The binder covers a patch of 6-phospho-beta-glucosidase from Enterobacteriaceae that runs from a helix, through an acidic loop, into a hydrophobic strand, with the chain's N-terminus alongside. It is a nanobody (VHH), numbered here sequentially along its chain. Every structure and binding outcome below comes from prediction, and none was measured.

Target sequence, possibly one domain of the enzyme: MSQKLKVVTIGGGSSYTPELLEGFIKRYHELPVSELWLVDVEGGKAKLDIIFDLCQRMIDNAGVPMKLYKTLDRREALKDADFVTTQLRVGHYPRANWMNVFH

Starting nanobody: QVQLQESGGGLVQAGGSLRLSCAGSGRTDDIILVAWFRQAPGKEREFVSSINFGNGRKVYRDSVKGRFTIARDNAANAVYLQMNSLKPEDTAVYYCAAVDLDTADFYWGQGTQVTVSS

Computed backbone of the complex, before any changes:
Amino acid sequence: MSQKLKVVTIGGGSSYTPELLEGFIKRYHELPVSELWLVDVEGGKAKLDIIFDLCQRMIDNAGVPMKLYKTLDRREALKDADFVTTQLRVGHYPRANWMNVFH
Amino acid sequence: QVQLQESGGGLVQAGGSLRLSCAGSGRTDDIILVAWFRQAPGKEREFVSSINFGNGRKVYRDSVKGRFTIARDNAANAVYLQMNSLKPEDTAVYYCAAVDLDTADFYWGQGTQVTVSS
């Protein structure tokens, strides 16, 4: 895919978000996600901020040109989304190949 | 509160065409994104195409680009997938999915079978 892609993750303050991001980073050349938006609710803000900081360090370390955003306003995030994910269960549940879902 | 129903599947020879329909009912006013997925026997469900209702952007899986066209009919409250130049590898159950802008809820249809014979 040659398009710039916006992915929105609902419940982005989840402890599973770094595993999701690791997958996007590893497959960046196949699926160049240009924007990743982490969305949560007010009650999840503290964890969202922690997860965001970790994910930003992962992106910086990998050197991929992916922009990371966080917001409590899901309408702002979803308005222009190309793909939406919610409550990813990578590594704790029967596996689905999320790249196949996206591709 | 949103129900999606796919239709338009069937048996077709390779090189043929089908048009799938994803009809929405219930509280559809806030649906922002509709996508088609497909699942062949023994395989994972895979993305086919999507359309964002806010900005009109369309995304296609590379293997269908140029053969499939996604389109919205707002008056009919439906999304269509026009499938041309069909190949046996397009054989699958096709599902539509919708995302609500306000709640971020996901809704799935029950699927429609597409069978492409060689």
């Amino acid at each position: 895919m040659s398009q710039k892609l916006k992915v929105v993750t609902i419940g982005g303050g989840s402890s599973y978000t770094p595993e999701l991001l690791e997958g996007f980073i590893k497959r960046y050349h196949e699926l160049p996600v240009s924007e990743l938006w982490l969305v949560d609710v007010e009650g999840g803000k503290a964890k969202l901020d922690i997860i965001f900081d970790l994910c930003q360090r992962m992106i910086d370390n990998a050197g991929v040109p992916m922009k990371l955003y966080k917001t409590l306003d899901r309408r702002e995030a979803l308005k222009d989304a190309d793909f939406v994910t919610t409550q990813l269960r990578v590594g704790h549940y029967p596996r689905a190949n999320w790249m196949n879902v996206f591709h | 509160q949103v129900q999606l129903q796919e239709s338009g599947g069937g048996l077709v020879q390779a090189g043929g065409s089908l048009r799938l329909s994803c009809a929405g009912s219930g509280r559809t006013d806030d649906i922002i994104l509709v996508a088609w997925f497909r699942q062949a026997p023994g395989k994972e469900r895979e993305f086919v195409s999507s359309i964002n209702f806010g900005n009109g952007r369309k995304v296609y899986r590379d293997s269908v680009k140029g053969r499939f066209t996604i389109a919205r009919d707002n008056a009919a409250n439906a999304v269509y997938l026009q499938m041309n130049s069909l190949k046996p590898e397009d054989t699958a159950v096709y599902y539509c999915a919708a995302v609500d802008l306000d709640t971020a809820d996901f809704y799935w249809g029950q699927g429609t079978q597409v069978t492409v014979s060689s």

On the target, the helix carries R74, R75, L78 and K79, the loop D80, A81 and D82, and the strand F83 and V84. Each step makes one or two swaps in the incumbent, the best design so far, and is judged against it.

## Step 1: L101F

What does L101F, in the binder's CDR3, do to predicted affinity?

Result: It is lower, and the swap is dropped. L101 rests against the target's R75 and L78. Phenylalanine keeps that contact and reaches K79, but the binder's I32 loses its hold on K79. The ring may crowd its neighbour off the helix.

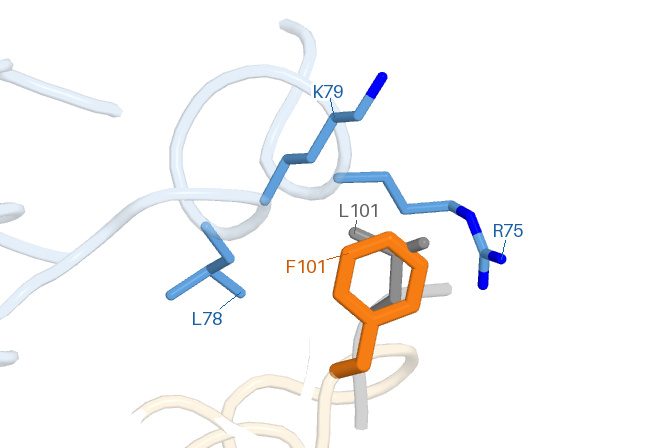
L101F is shown beside the target's R75, L78 and K79, with the old side chain gray, the new one orange and target residues blue. Dashes in these pictures mark polar contacts in a single prediction; the discussion ignores those that don't recur across predictions.

## Step 2: V99Y

How does the binder fare with V99Y in CDR3?

Result: It is expected to be a much weaker binder, so valine stays. V99 makes a hydrophobic contact with the target's V84, whereas the tyrosine variant cannot be placed reliably. A large ring probably does not fit against this strand.

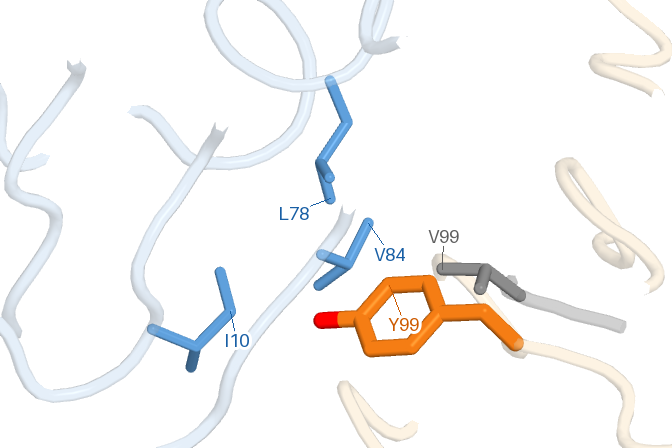
V99Y is shown with the target's I10, L78 and V84.

## Step 3: D30L and D102S

What follows from pairing D30L in CDR1 with D102S in CDR3?

Result: Predicted affinity is far lower, and neither swap is kept. The binder's D30 only grazes the target's R75, while D102 forms a salt bridge with it and hydrogen-bonds to R74 through its own backbone. The variant has no dependable pose. Losing the salt bridge is a plausible cause, but the swaps are not separated here.

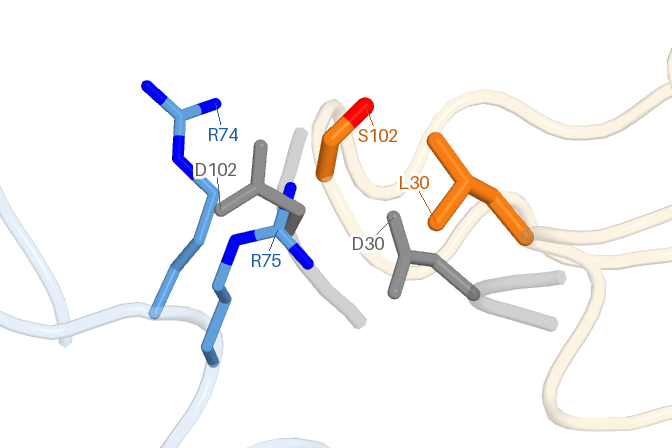
D30L and D102S are shown with the target's R74 and R75.

## Step 4: V59S

What is the effect of V59S in CDR2?

Result: A much weaker binder is expected, and the incumbent stands. V59 lies against the target's D82, and with serine the binding arrangement becomes uncertain. Although D82 is charged, the binder seems to need valine's nonpolar bulk beside it.

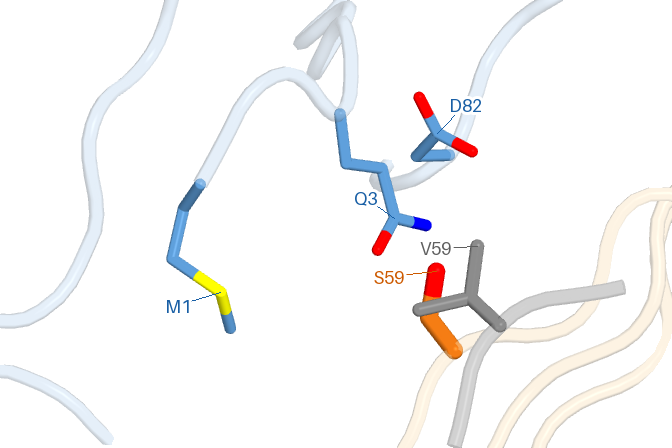
V59S is shown with the target's M1, Q3 and D82.

## Step 5: S50R

How does S50R in CDR2 compare with the incumbent?

Result: Its predicted affinity is far lower, so it is discarded. The binder's S50 sits at the edge of contact with the target's D82. Arginine could in principle pair with that acid, yet no convincing complex emerges, perhaps because there is no room for so long a side chain.

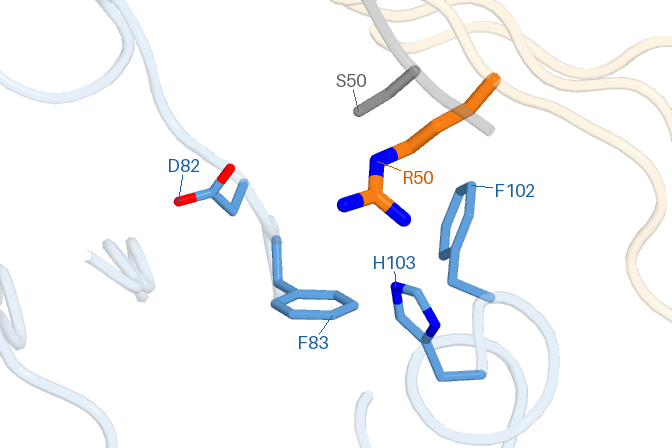
S50R is shown with the target's D82, F83, F102 and H103.

## Step 6: N52P

What happens with N52P in CDR2?

Result: The variant is expected to bind much more weakly and is set aside. N52 hydrogen-bonds to the backbone of the target's K79 and A81 and leans on D80. Proline cannot donate hydrogen bonds and restricts the binder's backbone, either of which could explain why the variant finds no reliable pose.

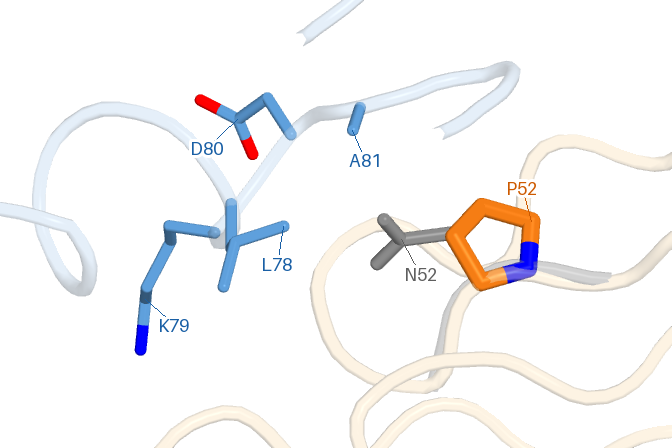
N52P is laid onto the earlier design's pose, beside the target's L78, K79, D80 and A81.

## Step 7: D30H

Where does D30H in CDR1 leave predicted affinity?

Result: It is about the same, and the incumbent stays. Aspartate's marginal contact with the target's R75 disappears, and histidine finds no lasting partner. Elsewhere, the binder's L33 meets the target's F83 and S50 bonds to the backbone of D82, without net benefit. The charge at 30 looks dispensable, which points suspicion in step 3 toward D102S, though leucine at 30 is never tested alone.

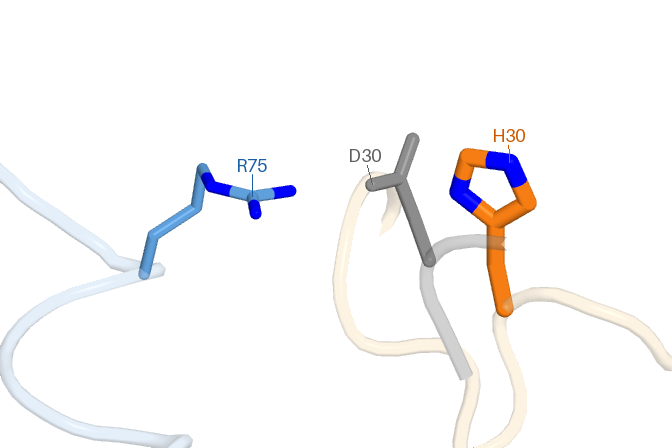
D30H is shown with the target's R75.

## Step 8: K58L

What does K58L in CDR2 do?

Result: Predicted affinity is essentially unchanged, and lysine is retained. K58 bonds to the target's Q3 through its backbone, while L58 makes no consistent contact. Neither that bond nor the lysine side chain appears to contribute much.

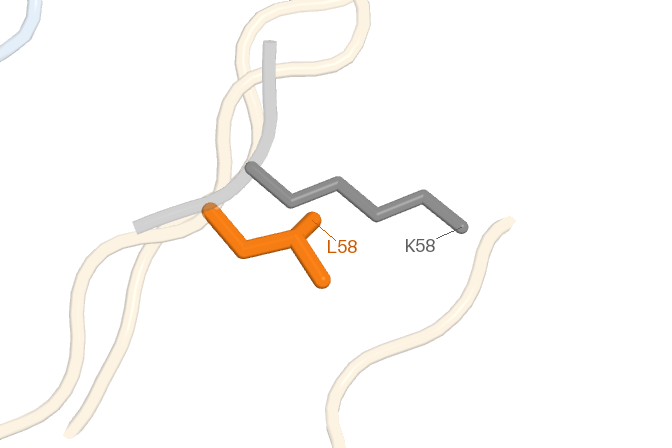
K58L is shown with no target residue close enough to be drawn.

## Step 9: L101N

How does the design respond to L101N in CDR3?

Result: It is expected to be a weaker binder, so leucine remains. L101 covers the target's L78 and part of R75, but the asparagine variant has no trustworthy placement. A polar amide is probably a poor match for leucine and the hydrocarbon stem of arginine.

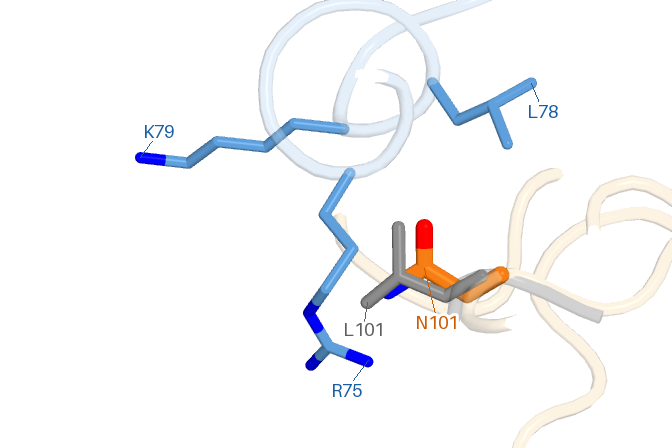
L101N is shown with the target's R75, L78 and K79.

## Step 10: G54N

What comes of G54N in CDR2?

Result: Predicted affinity is higher, and this becomes the incumbent. Glycine only brushes the target's K79, whereas asparagine settles against it and hydrogen-bonds to D80. The binder's L33 also gains contact with the target's F83, and S50 with the backbone of D82. Those same gains bring no benefit in step 7, so the new amide's own contacts are the likelier explanation.

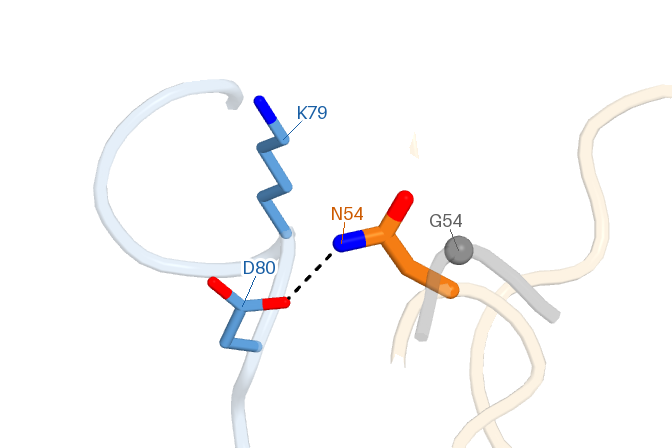
G54N is shown with the target's K79 and D80.

## Step 11: R57W

How does R57W in CDR2 affect the design, which now carries N54?

Result: The expectation is a far weaker binder, and arginine stays. R57 ties the target's N-terminus to its acidic loop, with a hydrogen bond to the K4 backbone and a salt bridge to D82. The tryptophan variant cannot be positioned with confidence, plausibly because an uncharged ring cannot reproduce that link.

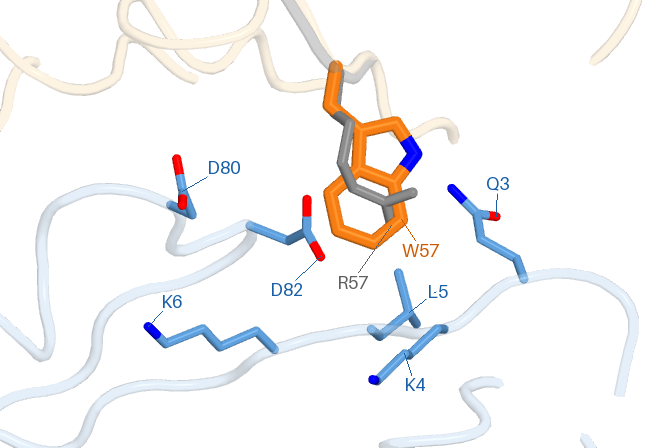
R57W is laid onto the earlier design's pose, with the target's Q3, K4, D80 and D82 among the residues drawn.

## Step 12: V99S

What is the outcome of V99S in CDR3?

Result: Predicted affinity is lower, so the swap is dropped. Valine's snug contact with the target's V84 gives way to a faint touch on V84 and W98, and the binder's S50 loses its bond to the D82 backbone. New contacts, a salt bridge from the binder's D30 to R75 and L101 against K79, do not compensate. Taken with step 2, this suggests a site for a compact hydrophobic residue.

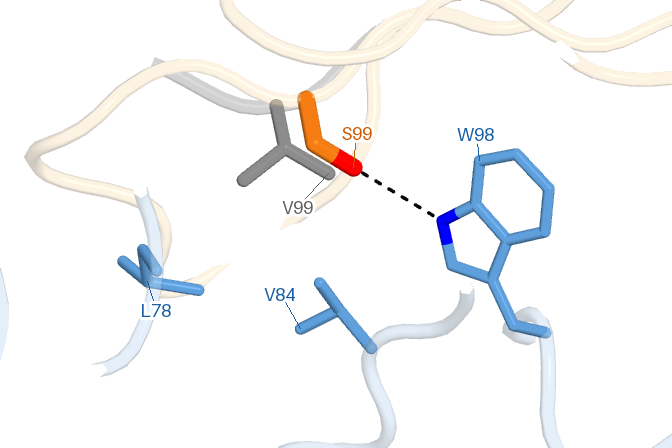
V99S is shown with the target's L78, V84 and W98.

## Step 13: A35N and L101I

What do A35N in CDR1 and L101I in CDR3 do together?

Result: The variant is expected to be a stronger binder, and both swaps join the incumbent. A35 has no regular partner, but asparagine hydrogen-bonds to the backbone of the target's D82. Isoleucine keeps leucine's contacts with the target's R75 and L78 and adds K79, this time without displacing the binder's I32. The binder's L33 also reaches the target's A81, while V59 and the Y60 backbone engage Q3. Either swap, or both, could account for the gain.

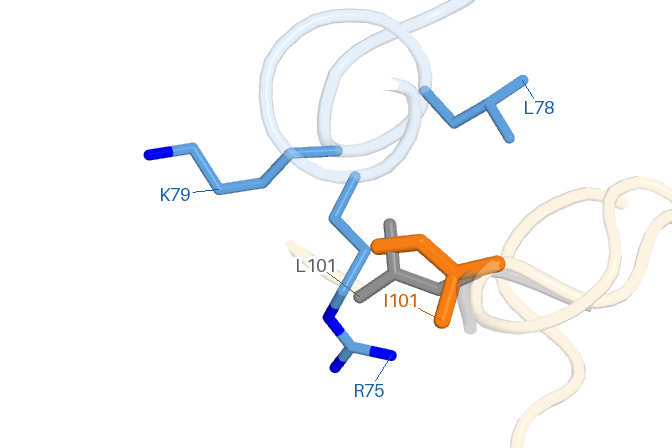
L101I is shown with the target's R75, L78 and K79.

## Step 14: F106Q

Where does F106Q in CDR3 take predicted affinity?

Result: It is higher, and the swap is carried forward. In the incumbent, F106 only skims the target's V84. Glutamine is similarly distant from V84 and lightly touches N97. These slight contacts do not explain the improvement.

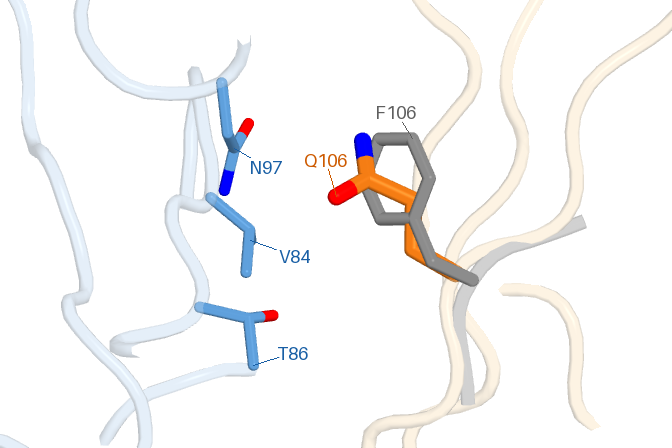
F106Q is shown with the target's V84, T86 and N97.

## Step 15: R57L and V99T

How does the binder fare with R57L in CDR2 plus V99T in CDR3?

Result: It is expected to be much weaker, and both swaps are rejected. Leucine gives up arginine's salt bridge to the target's D82 and its bond to the K4 backbone, and the binder's K58 lets go of Q3. Threonine, shaped like valine but more polar, only grazes the target's L78 and V84. Both losses echo earlier steps, but their shares of the decline are unknown.

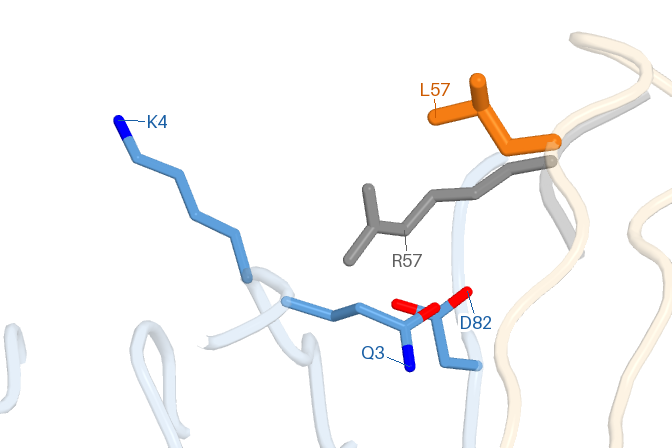
R57L is shown with the target's Q3, K4 and D82.

## Step 16: N52Y

What is the effect of N52Y in CDR2?

Result: Predicted affinity is far lower, so N52 stays. Asparagine nestles by the target's D80 and bonds to the backbone of K79 and A81, while tyrosine leaves the pose unresolved. As with proline, the likely problem is the loss of a short amide that fits the loop's backbone.

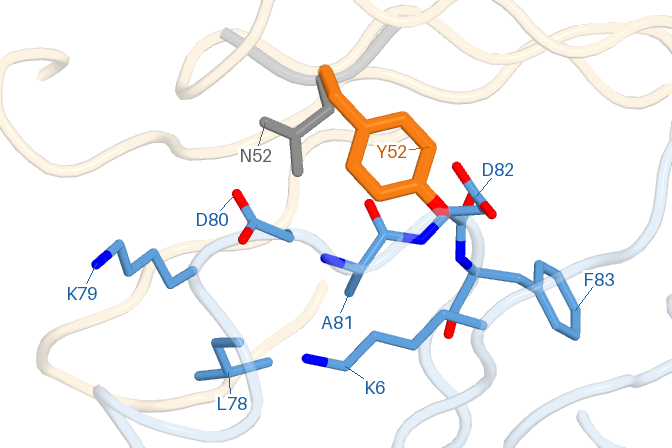
N52Y is laid onto the earlier design's pose, with the target's K79, D80, A81 and D82 among the residues drawn.

## Step 17: L33N

What follows from L33N in CDR1?

Result: A weaker binder is expected, and leucine is kept. L33 spreads across the target's A81, D82 and F83, and asparagine trades that coverage for a hydrogen bond to the A81 backbone. In the binder's framework, E44 and R61 gain salt bridges to the target's R27 and E30 respectively, while E46 comes near the like-charged E30. The polar gains apparently do not repay the lost hydrophobic contact.

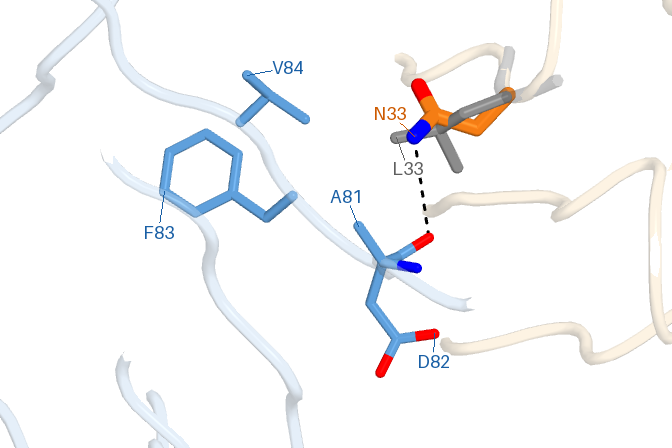
L33N is shown with the target's A81, D82, F83 and V84.

## Step 18: I32T and I101W

What happens when I32T in CDR1 is combined with I101W in CDR3?

Result: Predicted affinity is lower, and the incumbent stands. Tryptophan stays against the target's R75 and L78 and bonds to the R75 backbone, but both swapped positions lose contact with K79. The binder's N54 exchanges its packing against K79 for a bond to that residue's backbone, N52 no longer leans on D80, and W108 meets the target's W98. Uncovering K79 may be the cost, though neither swap can be singled out.

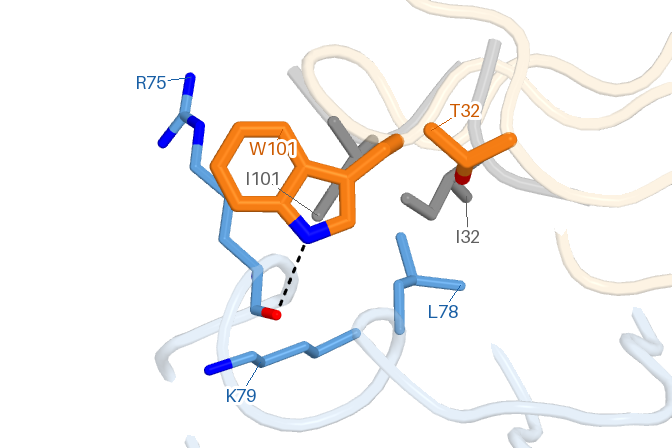
I32T and I101W are shown with the target's R75, L78 and K79.

## The final design

The best design overall is the incumbent from step 14, carrying A35N, G54N, L101I and F106Q. Its interface is modelled with confidence, and its predicted affinity is far higher than that of the start.

Final nanobody: QVQLQESGGGLVQAGGSLRLSCAGSGRTDDIILVNWFRQAPGKEREFVSSINFNNGRKVYRDSVKGRFTIARDNAANAVYLQMNSLKPEDTAVYYCAAVDIDTADQYWGQGTQVTVSS

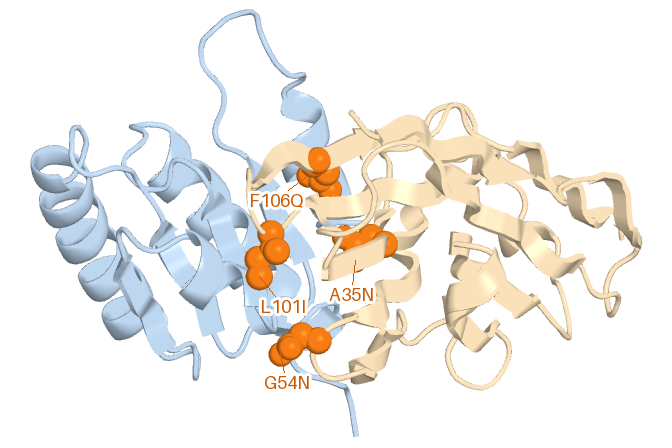
The whole final complex is shown with the target pale blue, the binder pale orange and the side chains that differ from the start as orange spheres.

## What this target wants

Along the target's K79 to D82, the predictions favor short amides that hydrogen-bond to the backbone or to D80. On the binder, that means asparagine at 52 and 54, and possibly at 35, which is tested only alongside L101I. The target's D82 also calls for arginine at binder position 57 and a nonpolar neighbour such as V59.

Around this polar centre, the predictions favor modest aliphatic side chains: L33 over the target's A81 and F83, V99 against V84, and isoleucine or leucine at 101 on the helix. The binder's I32 beside K79 and D102 opposite R75 look worth keeping, though each is changed only in a pair. Positions 30 and 58 tolerate histidine and leucine respectively, and glutamine is preferred to phenylalanine at 106 for unclear reasons.

The swaps to avoid, by these predictions, put aromatic rings at binder positions 52, 57, 99 or 101, proline at 52, arginine at 50, or small polar residues at 33, 59, 99 or 101.